# Mutating a minibinder against cytochrome c oxidase subunit II

The surface our binder covers is built mostly from loops, where exposed phenylalanines, a leucine, a methionine and a proline sit beside backbone groups available for hydrogen bonding. It belongs to cytochrome c oxidase subunit II from Betaproteobacteria, and the sequence here may represent just one domain.

Target: MRRIRGGIALLGLLAGLCGGFGPAQDAVKSADKGADKEKVIKIVAQRFKYTPNEIVLKTGPPVVLEITALDFMHGFKVPDLNLRVDLPPGKPTRLRLTPEKAGVYDFLCDNFCGSGHEEMNGRIIVRD

The binder has 78 residues, with four strands followed by two helices.

Starting design: DRLRLLYRLIFRIGNRIYYLEVYRDNDRGRRYYYLYYFDARTGRYRYLTMREYRRMSRRDRRLLRREVREFRRRAARL

In silico complex, binder last:
């Protein structure tokens, strides 16, 4: 249980998901044994889109979403997974995700970024 | 060093005082924008959510969009 010391600070995702000026984080650390190298998927957020806006994963292996806001303070919310993080611009925000069930999980920006933005969304497609 | 504050605008719409800031990323020359307000109920600064924005009056939403738009235009010249 002690092998995840860095991860414990990053596992505050339950308490840290309410947003604010600090990122909600946890995670990744014991991944350094080579065989534990987690896939990293890079996402760019800018007004008014995520790039890519469609992400395909398989159930099982954990992944890290590395999300960089380029222009404005954005949000990243996945309602069906009860996940939410702030995306302060200028540095990546990392969100560790372990896909357990196949499905389509929409994500969206829930922060106001200067205009209406019903189109700032995307989806995570999890397949077996 | 990494980020330098270029300008801060403080303005009131309704019962909220908003802070709109632009920073320059010295490495890439990008401009980064933050919009937040002080929530007196919790004593914390908060980013404005889309839900909160939608609950604003039509007039107040127009004023806020205008402030952001004009701020970004000014910041592009800094």
């Amino acid at each position: 249980m002690r092998r995840i010391r860095g991860g414990i600070a990053l596992l505050g995702l339950l308490a840290g998901l309410c947003g604010g000026f600090g990122p909600a984080q946890d995670a990744v650390k014991s991944a350094d044994k080579g065989a534990d190298k987690e896939k990293v998927i890079k996402i760019v957020a800018q007004r008014f889109k995520y790039t890519p806006n469609e992400i395909v994963l398989k159930t099982g292996p954990p992944v890290v979403l590395e999300i960089t806001a380029l222009d404005f303070m954005h949000g990243f919310k996945v309602p069906d997974l009860n996940l939410r993080v702030d995306l302060p611009p200028g540095k990546p925000t990392r969100l560790r995700l372990t896909p357990e069930k196949a499905g389509v999980y929409d994500f969206l920006c829930d922060n106001f970024c200067g205009s209406g933005h019903e189109e700032m969304n995307g989806r995570i497609i999890v397949r077996d | 060093d990494r980020l330098r504050l270029l300008y801060r605008l403080i303005f009131r719409i309704g019962n909220r005082i908003y802070y709109l800031e632009v920073y320059r990323d010295n490495d890439r020359g990008r401009r980064y924008y933050y919009l937040y307000y002080f929530d007196a109920r919790t004593g914390r600064y908060r980013y404005l959510t889309m839900r909160e924005y939608r609950r604003m009056s039509r007039r107040d939403r127009r004023l806020l969009r205008r402030e952001v738009r004009e701020f970004r235009r000014r910041a592009a010249r800094l």

All the structures and binding effects described here come from computation, not measurement. Each step mutates the baseline, meaning the best design so far, and only improvements are carried forward. Mutations are always in the binder.

## Step 1: Y33R

Seemingly, the Y33R variant's predicted affinity is far lower than the baseline's. Tyr33, on strand 3, makes backbone hydrogen bonds with the target's Asp71 and Met73 while its ring rests against Phe72. With arginine there, no reliable binding mode emerges. Arginine has the same backbone, so the likely problem is trading an aromatic ring for a flexible, charged chain beside a hydrophobic residue.

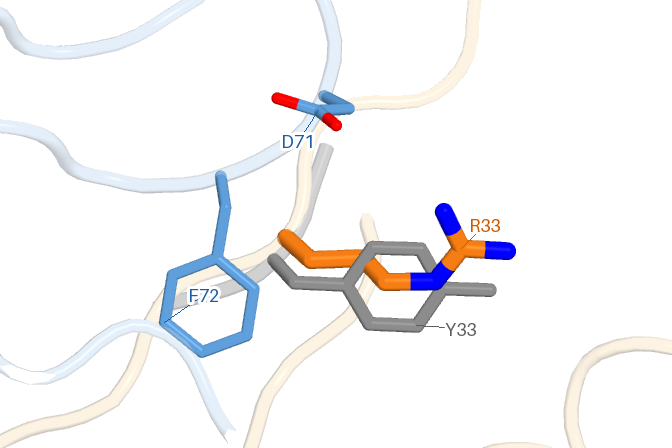
Y33R beside the target's Asp71 and Phe72, with the old side chain gray, the new one orange and target residues blue. In every panel, a dashed line is a polar contact in that particular model; only those that persist from model to model count as bonds in the text.

## Step 2: L48F

If L48F is made, binding is likely to be much poorer. Leu48, in the loop after strand 4, touches the target's Phe112 and shares a backbone hydrogen bond with it. The variant cannot be placed confidently on the target, leaving no new contacts to explain why this particular design suffers.

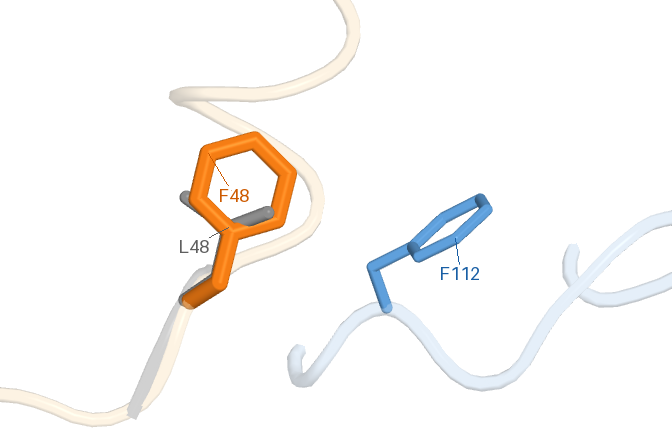
L48F next to the target's Phe112.

## Step 3: R4F, Y7L and V68F

With R4F, Y7L and V68F installed, the design is expected to be a superior binder, and it becomes the baseline. Positions 4 and 7, on strand 1, have no stable target contact before or after. On helix 2, Val68 reaches only the target's Gly114, whereas Phe68 also meets Phe72 as the binder shifts. Added aromatic packing is a plausible benefit, though the three mutations share the credit.

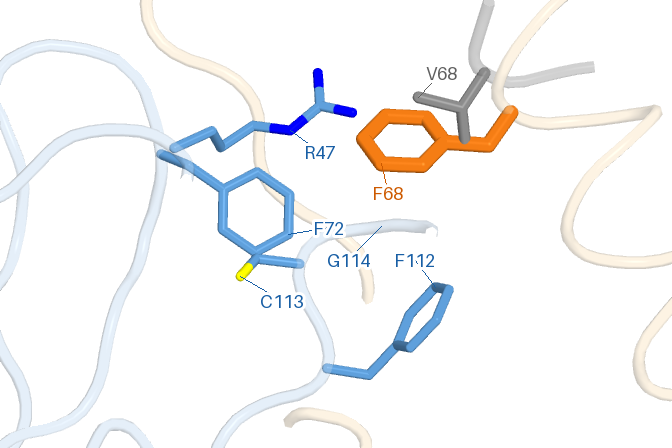
V68F among the target's Arg47, Phe72, Phe112, Cys113 and Gly114.

## Step 4: E21Q, R28M and R30Q

Against the baseline, E21Q, R28M and R30Q are predicted to leave a far poorer binder. The loop residue Arg28 donates a hydrogen bond to the target's Gly90 backbone, which methionine cannot replace. On strand 3, Arg30 lies against the target's Leu70, but glutamine only grazes it. Gln21, on strand 2, picks up just a faint touch of the target's Phe21, while the binder moves and its Tyr47 loses that same ring. Any of these losses could contribute.

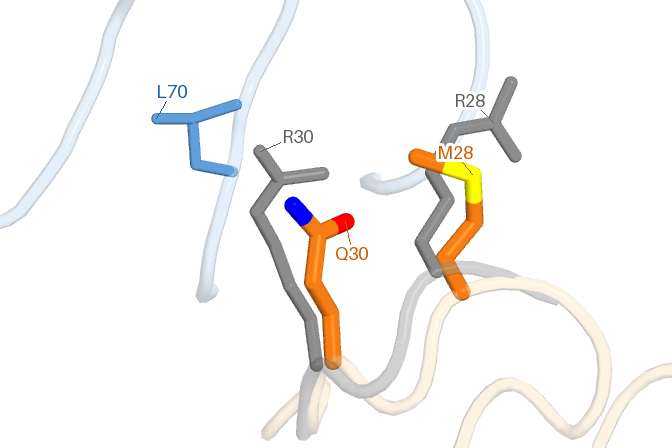
R30Q and R28M, shown with the target's Leu70.

## Step 5: T49Y

The T49Y variant's computed affinity appears lower than the baseline's. The loop residue Thr49 brushes the target's Asp110, Asn111 and Phe112. Tyrosine makes firmer contact with Asn111, but the binder repositions and its Tyr34 leaves the target's Met73. The local gain may come at the cost of hydrophobic packing elsewhere.

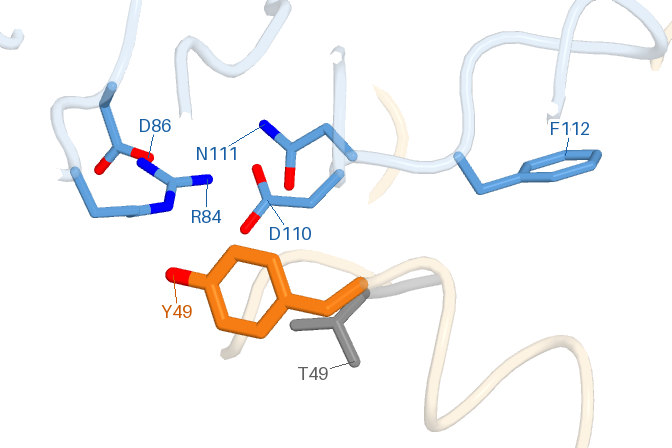
T49Y near the target's Asp110, Asn111 and Phe112.

## Step 6: L20Q

If L20Q is made, binding is likely to be better, so it joins the baseline. Neither leucine nor glutamine at this strand 2 position holds a contact with the target. Elsewhere, the binder's Arg2 gains a hydrogen bond to the target's Gly90 backbone, and Phe68 now reaches the target's Phe112. The effect seems indirect, and the contacts do not reveal how it travels.

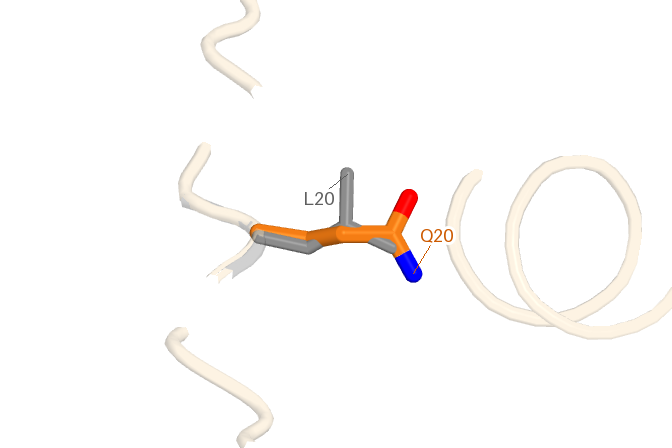
L20Q, with no target residue near enough to draw.

## Step 7: R8F, R31K and R55A

With R8F, R31K and R55A in place, the model predicts a stronger binder, and all three are kept. On strand 1, Arg8 skims the target's Ile8, Leu11 and Leu14, while Phe8 has no lasting contact. Lys31, on strand 3, brushes the target's Leu70 and Asp71 just as arginine does, and position 55 on helix 1 remains without a partner. The binder shifts, but these contacts do not account for the gain.

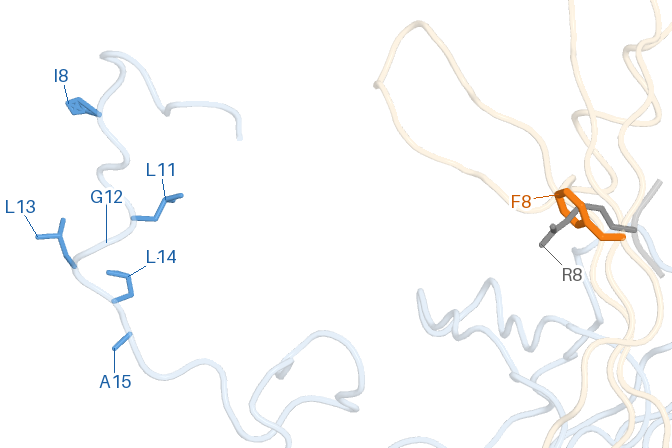
R8F with the target's Ile8, Leu11 and Leu14.

## Step 8: Y47E, L48R and F68L

Compared with the baseline, Y47E, L48R and F68L are predicted to make binding far weaker. Tyr47, on strand 4, covers the target's Met73, Leu48 contacts Phe112, and Phe68 spans Phe72, Phe112, Cys113 and Gly114. The variant finds no dependable pose. Two new charges and a smaller side chain probably suit this hydrophobic surface poorly, but their effects cannot be separated.

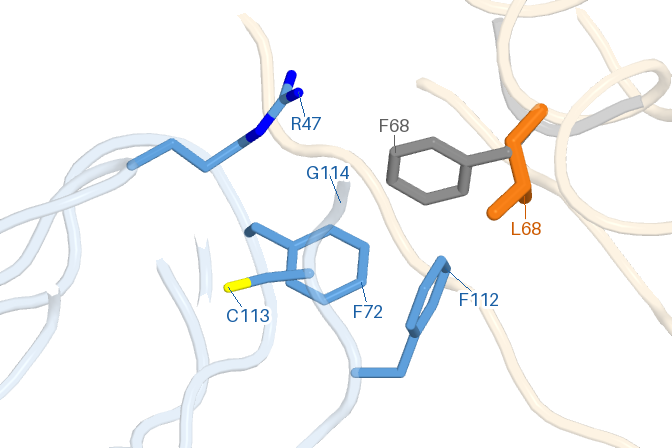
F68L among the target's Phe72, Phe112, Cys113 and Gly114.

## Step 9: Y32W, Y34M and L35W

The variant carrying Y32W, Y34M and L35W seems to have far lower predicted affinity than the baseline. All three lie on strand 3. Tyr32 sits against the target's Leu70, Pro89 and Gly90, Tyr34 against Met73 and Pro89, and Leu35 against Phe72 and Phe112. The replacements are hydrophobic, yet no convincing complex forms, which suggests that shape matters along this strand too.

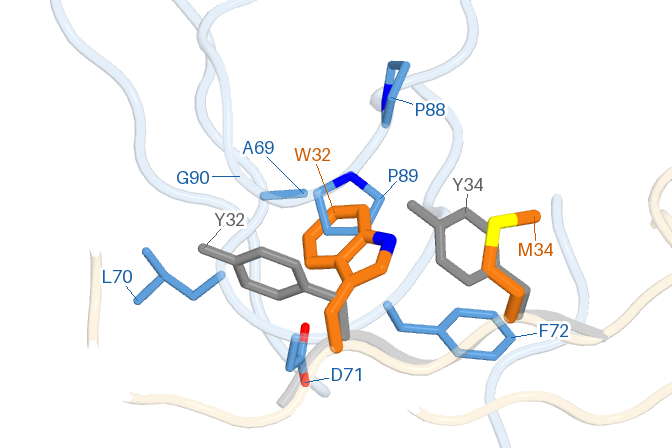
Y32W and Y34M near the target's Leu70, Pro89 and Gly90.

## Step 10: R72V

If R72V is made, binding is expected to be poorer. Arg72, on helix 2, lies against the target's Arg47 despite their shared positive charge. Valine removes that pairing but hardly reaches Arg47. As the binder moves, its Arg65 meets the target's Ser115 and its Leu35 loses the target's Phe72. One possible cost is that valine, branched close to the backbone, suits helices poorly.

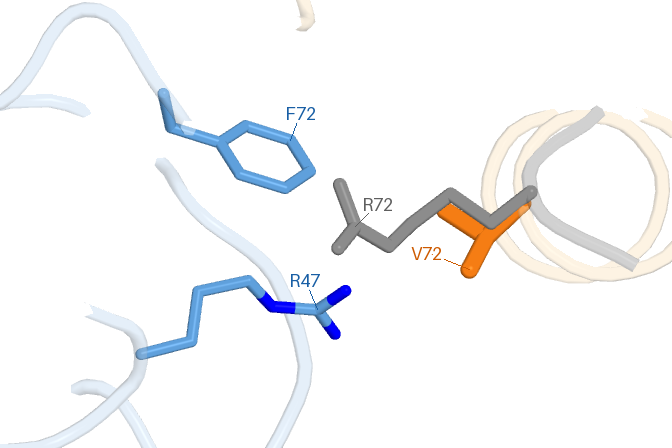
R72V with the target's Arg47 and Phe72.

## Step 11: Y36F

With Y36F installed, the design is modelled as an inferior binder. The mutation removes only a hydroxyl from strand 3, and neither residue keeps a steady hold on the target. The pose changes, but the contacts offer no explanation for the decline.

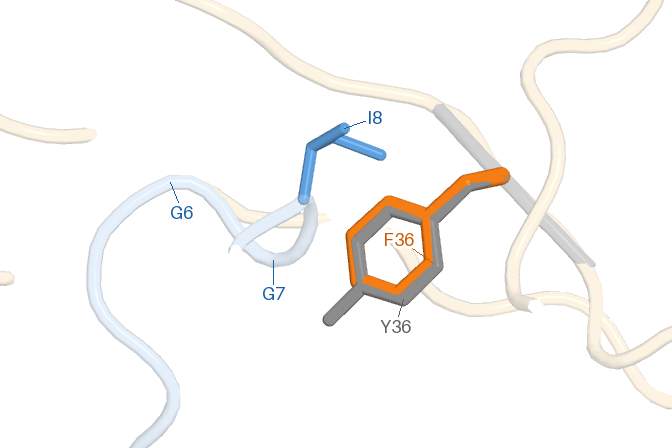
Y36F near the target's Gly6, Gly7 and Ile8.

## Step 12: R72L

Against the baseline, R72L is predicted to leave binding about the same, so Arg72 stays. Like valine, leucine only grazes the target's Arg47, the pose moves, and the binder's Leu35 loses the target's Phe72. Those shared changes cannot explain the different outcomes, though leucine's greater comfort in a helix might. In neither case does removing the like charge bring a net gain.

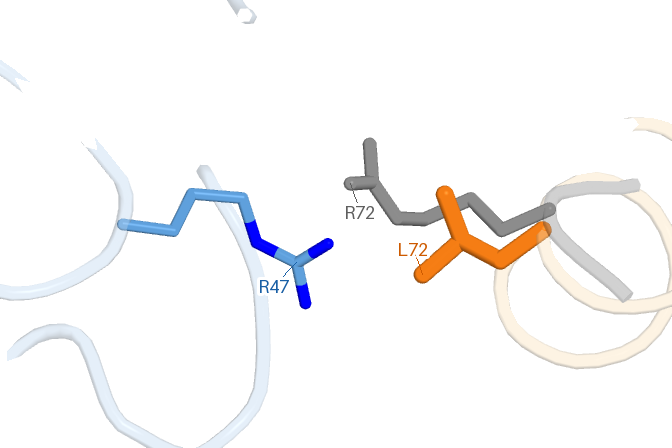
R72L beside the target's Arg47.

## Step 13: Y34I, Y47G and M50S

Seemingly, Y34I, Y47G and M50S together give far lower computed affinity than the baseline. Both tyrosines contact the target's Met73, and Tyr34 also meets Pro89. Met50, on helix 1, makes a backbone hydrogen bond with the target's Asp110 and nestles against Asp110, Phe112 and His117. No trustworthy pose remains, probably because the three smaller residues give up too much packing between them.

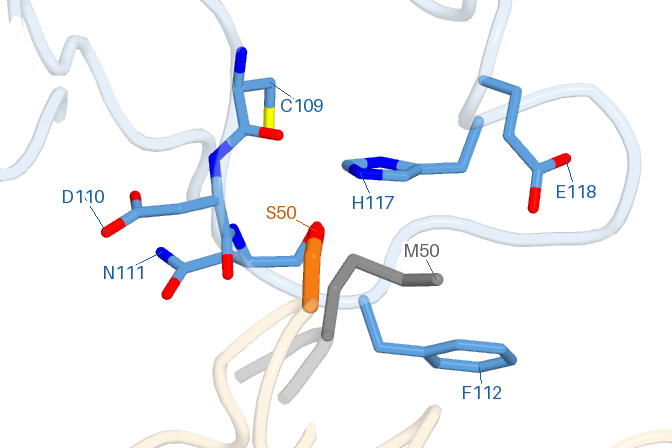
M50S near the target's Asp110, Phe112 and His117.

## Step 14: Y53T

If Y53T is made, binding is likely to be far poorer. Tyr53, on helix 1, leans on the target's Phe112. Threonine still touches it, while the binder shifts and its Phe68 gains the target's Arg47. The contacts alone do not explain so large a drop, but a small side chain may cover Phe112 less fully or give the binder's fold less support.

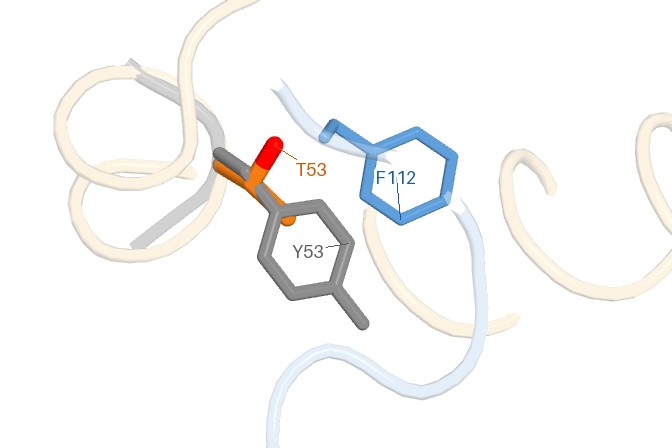
Y53T beside the target's Phe112.

## Step 15: L48F

With L48F added to the current baseline, the design is predicted to be a better binder, and the mutation is kept. Phe48 preserves leucine's packing and backbone hydrogen bond with the target's Phe112. The pose adjusts and new contacts appear elsewhere: the binder's Tyr19 meets the target's Phe21, Tyr23 meets Gly19, and Tyr36 meets Gly22.

This same mutation is strongly unfavorable in step 2. Its effect evidently depends on the mutations adopted since, although we cannot tell which.

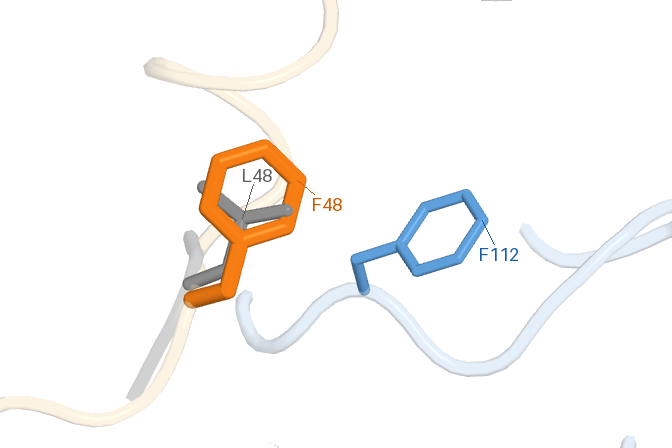
L48F with the target's Phe112.

## Step 16: Y36F

Against the new baseline, Y36F is predicted to leave a poorer binder. Tyr36 now lies along the target's Phe21, Gly22 and Pro23 and hydrogen bonds to the Gly22 backbone. Phenylalanine retains only Phe21, and the binder's Tyr45 also loses Gly22. The hydroxyl may anchor this loop, but that cannot be the whole story, since removing it also hurts in step 11, where that bond is absent.

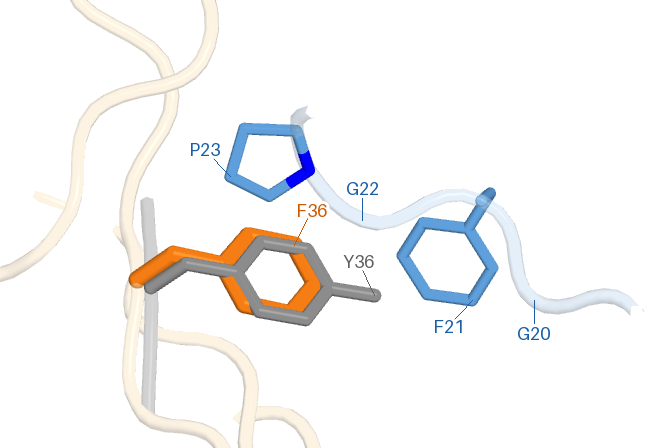
Y36F beside the target's Gly20, Phe21, Gly22 and Pro23.

## The final design

The best design comes from step 15 and carries R4F, Y7L, R8F, L20Q, R31K, L48F, R55A and V68F. It is predicted to bind far better than the starting design, with a confidently modelled interface.

Final design: DRLFLLLFLIFRIGNRIYYQEVYRDNDRGRKYYYLYYFDARTGRYRYFTMREYRAMSRRDRRLLRREFREFRRRAARL

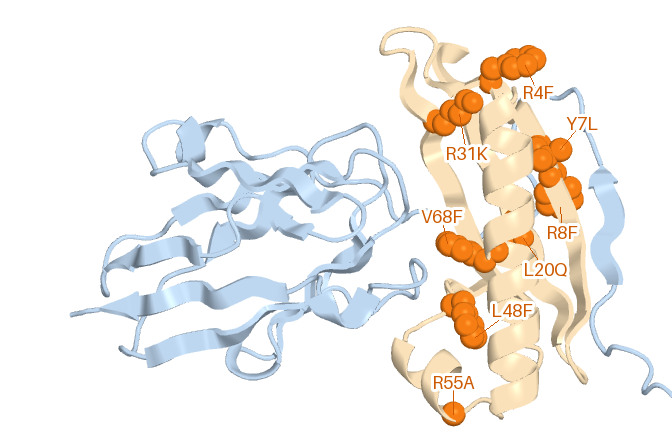
The final complex, with the target pale blue, the binder pale orange and the mutated side chains as orange spheres.

## What this target wants

The predictions favor a binder that combines backbone hydrogen bonds with close hydrophobic packing. Binder positions 33, 48 and 50 supply those bonds, to the target's Asp71 and Met73, Phe112, and Asp110 respectively. Around the target's Phe72 and Phe112, the preferred side chains are aromatic at 33, 53 and 68, with leucine at 35 and methionine at 50. Position 48 takes leucine or, in a suitable background, phenylalanine.

Tyrosines at 32, 34 and 47 cover the target's Leu70, Met73 and Pro89, while Tyr36 keeps its hydroxyl and joins Tyr45 along the Phe21 loop. Hydrophobic residues on strand 1 also meet the target's Leu10, Leu11 and Leu14 in the final model. Several of these positions are only changed in groups or not at all, so their individual preferences are less certain.

The predictions argue against putting charges into the hydrophobic patch, shrinking its large side chains, adding bulk at 49 or placing valine at 72. They also favor retesting mutations as the design changes, because the same substitution can fare very differently in a new background.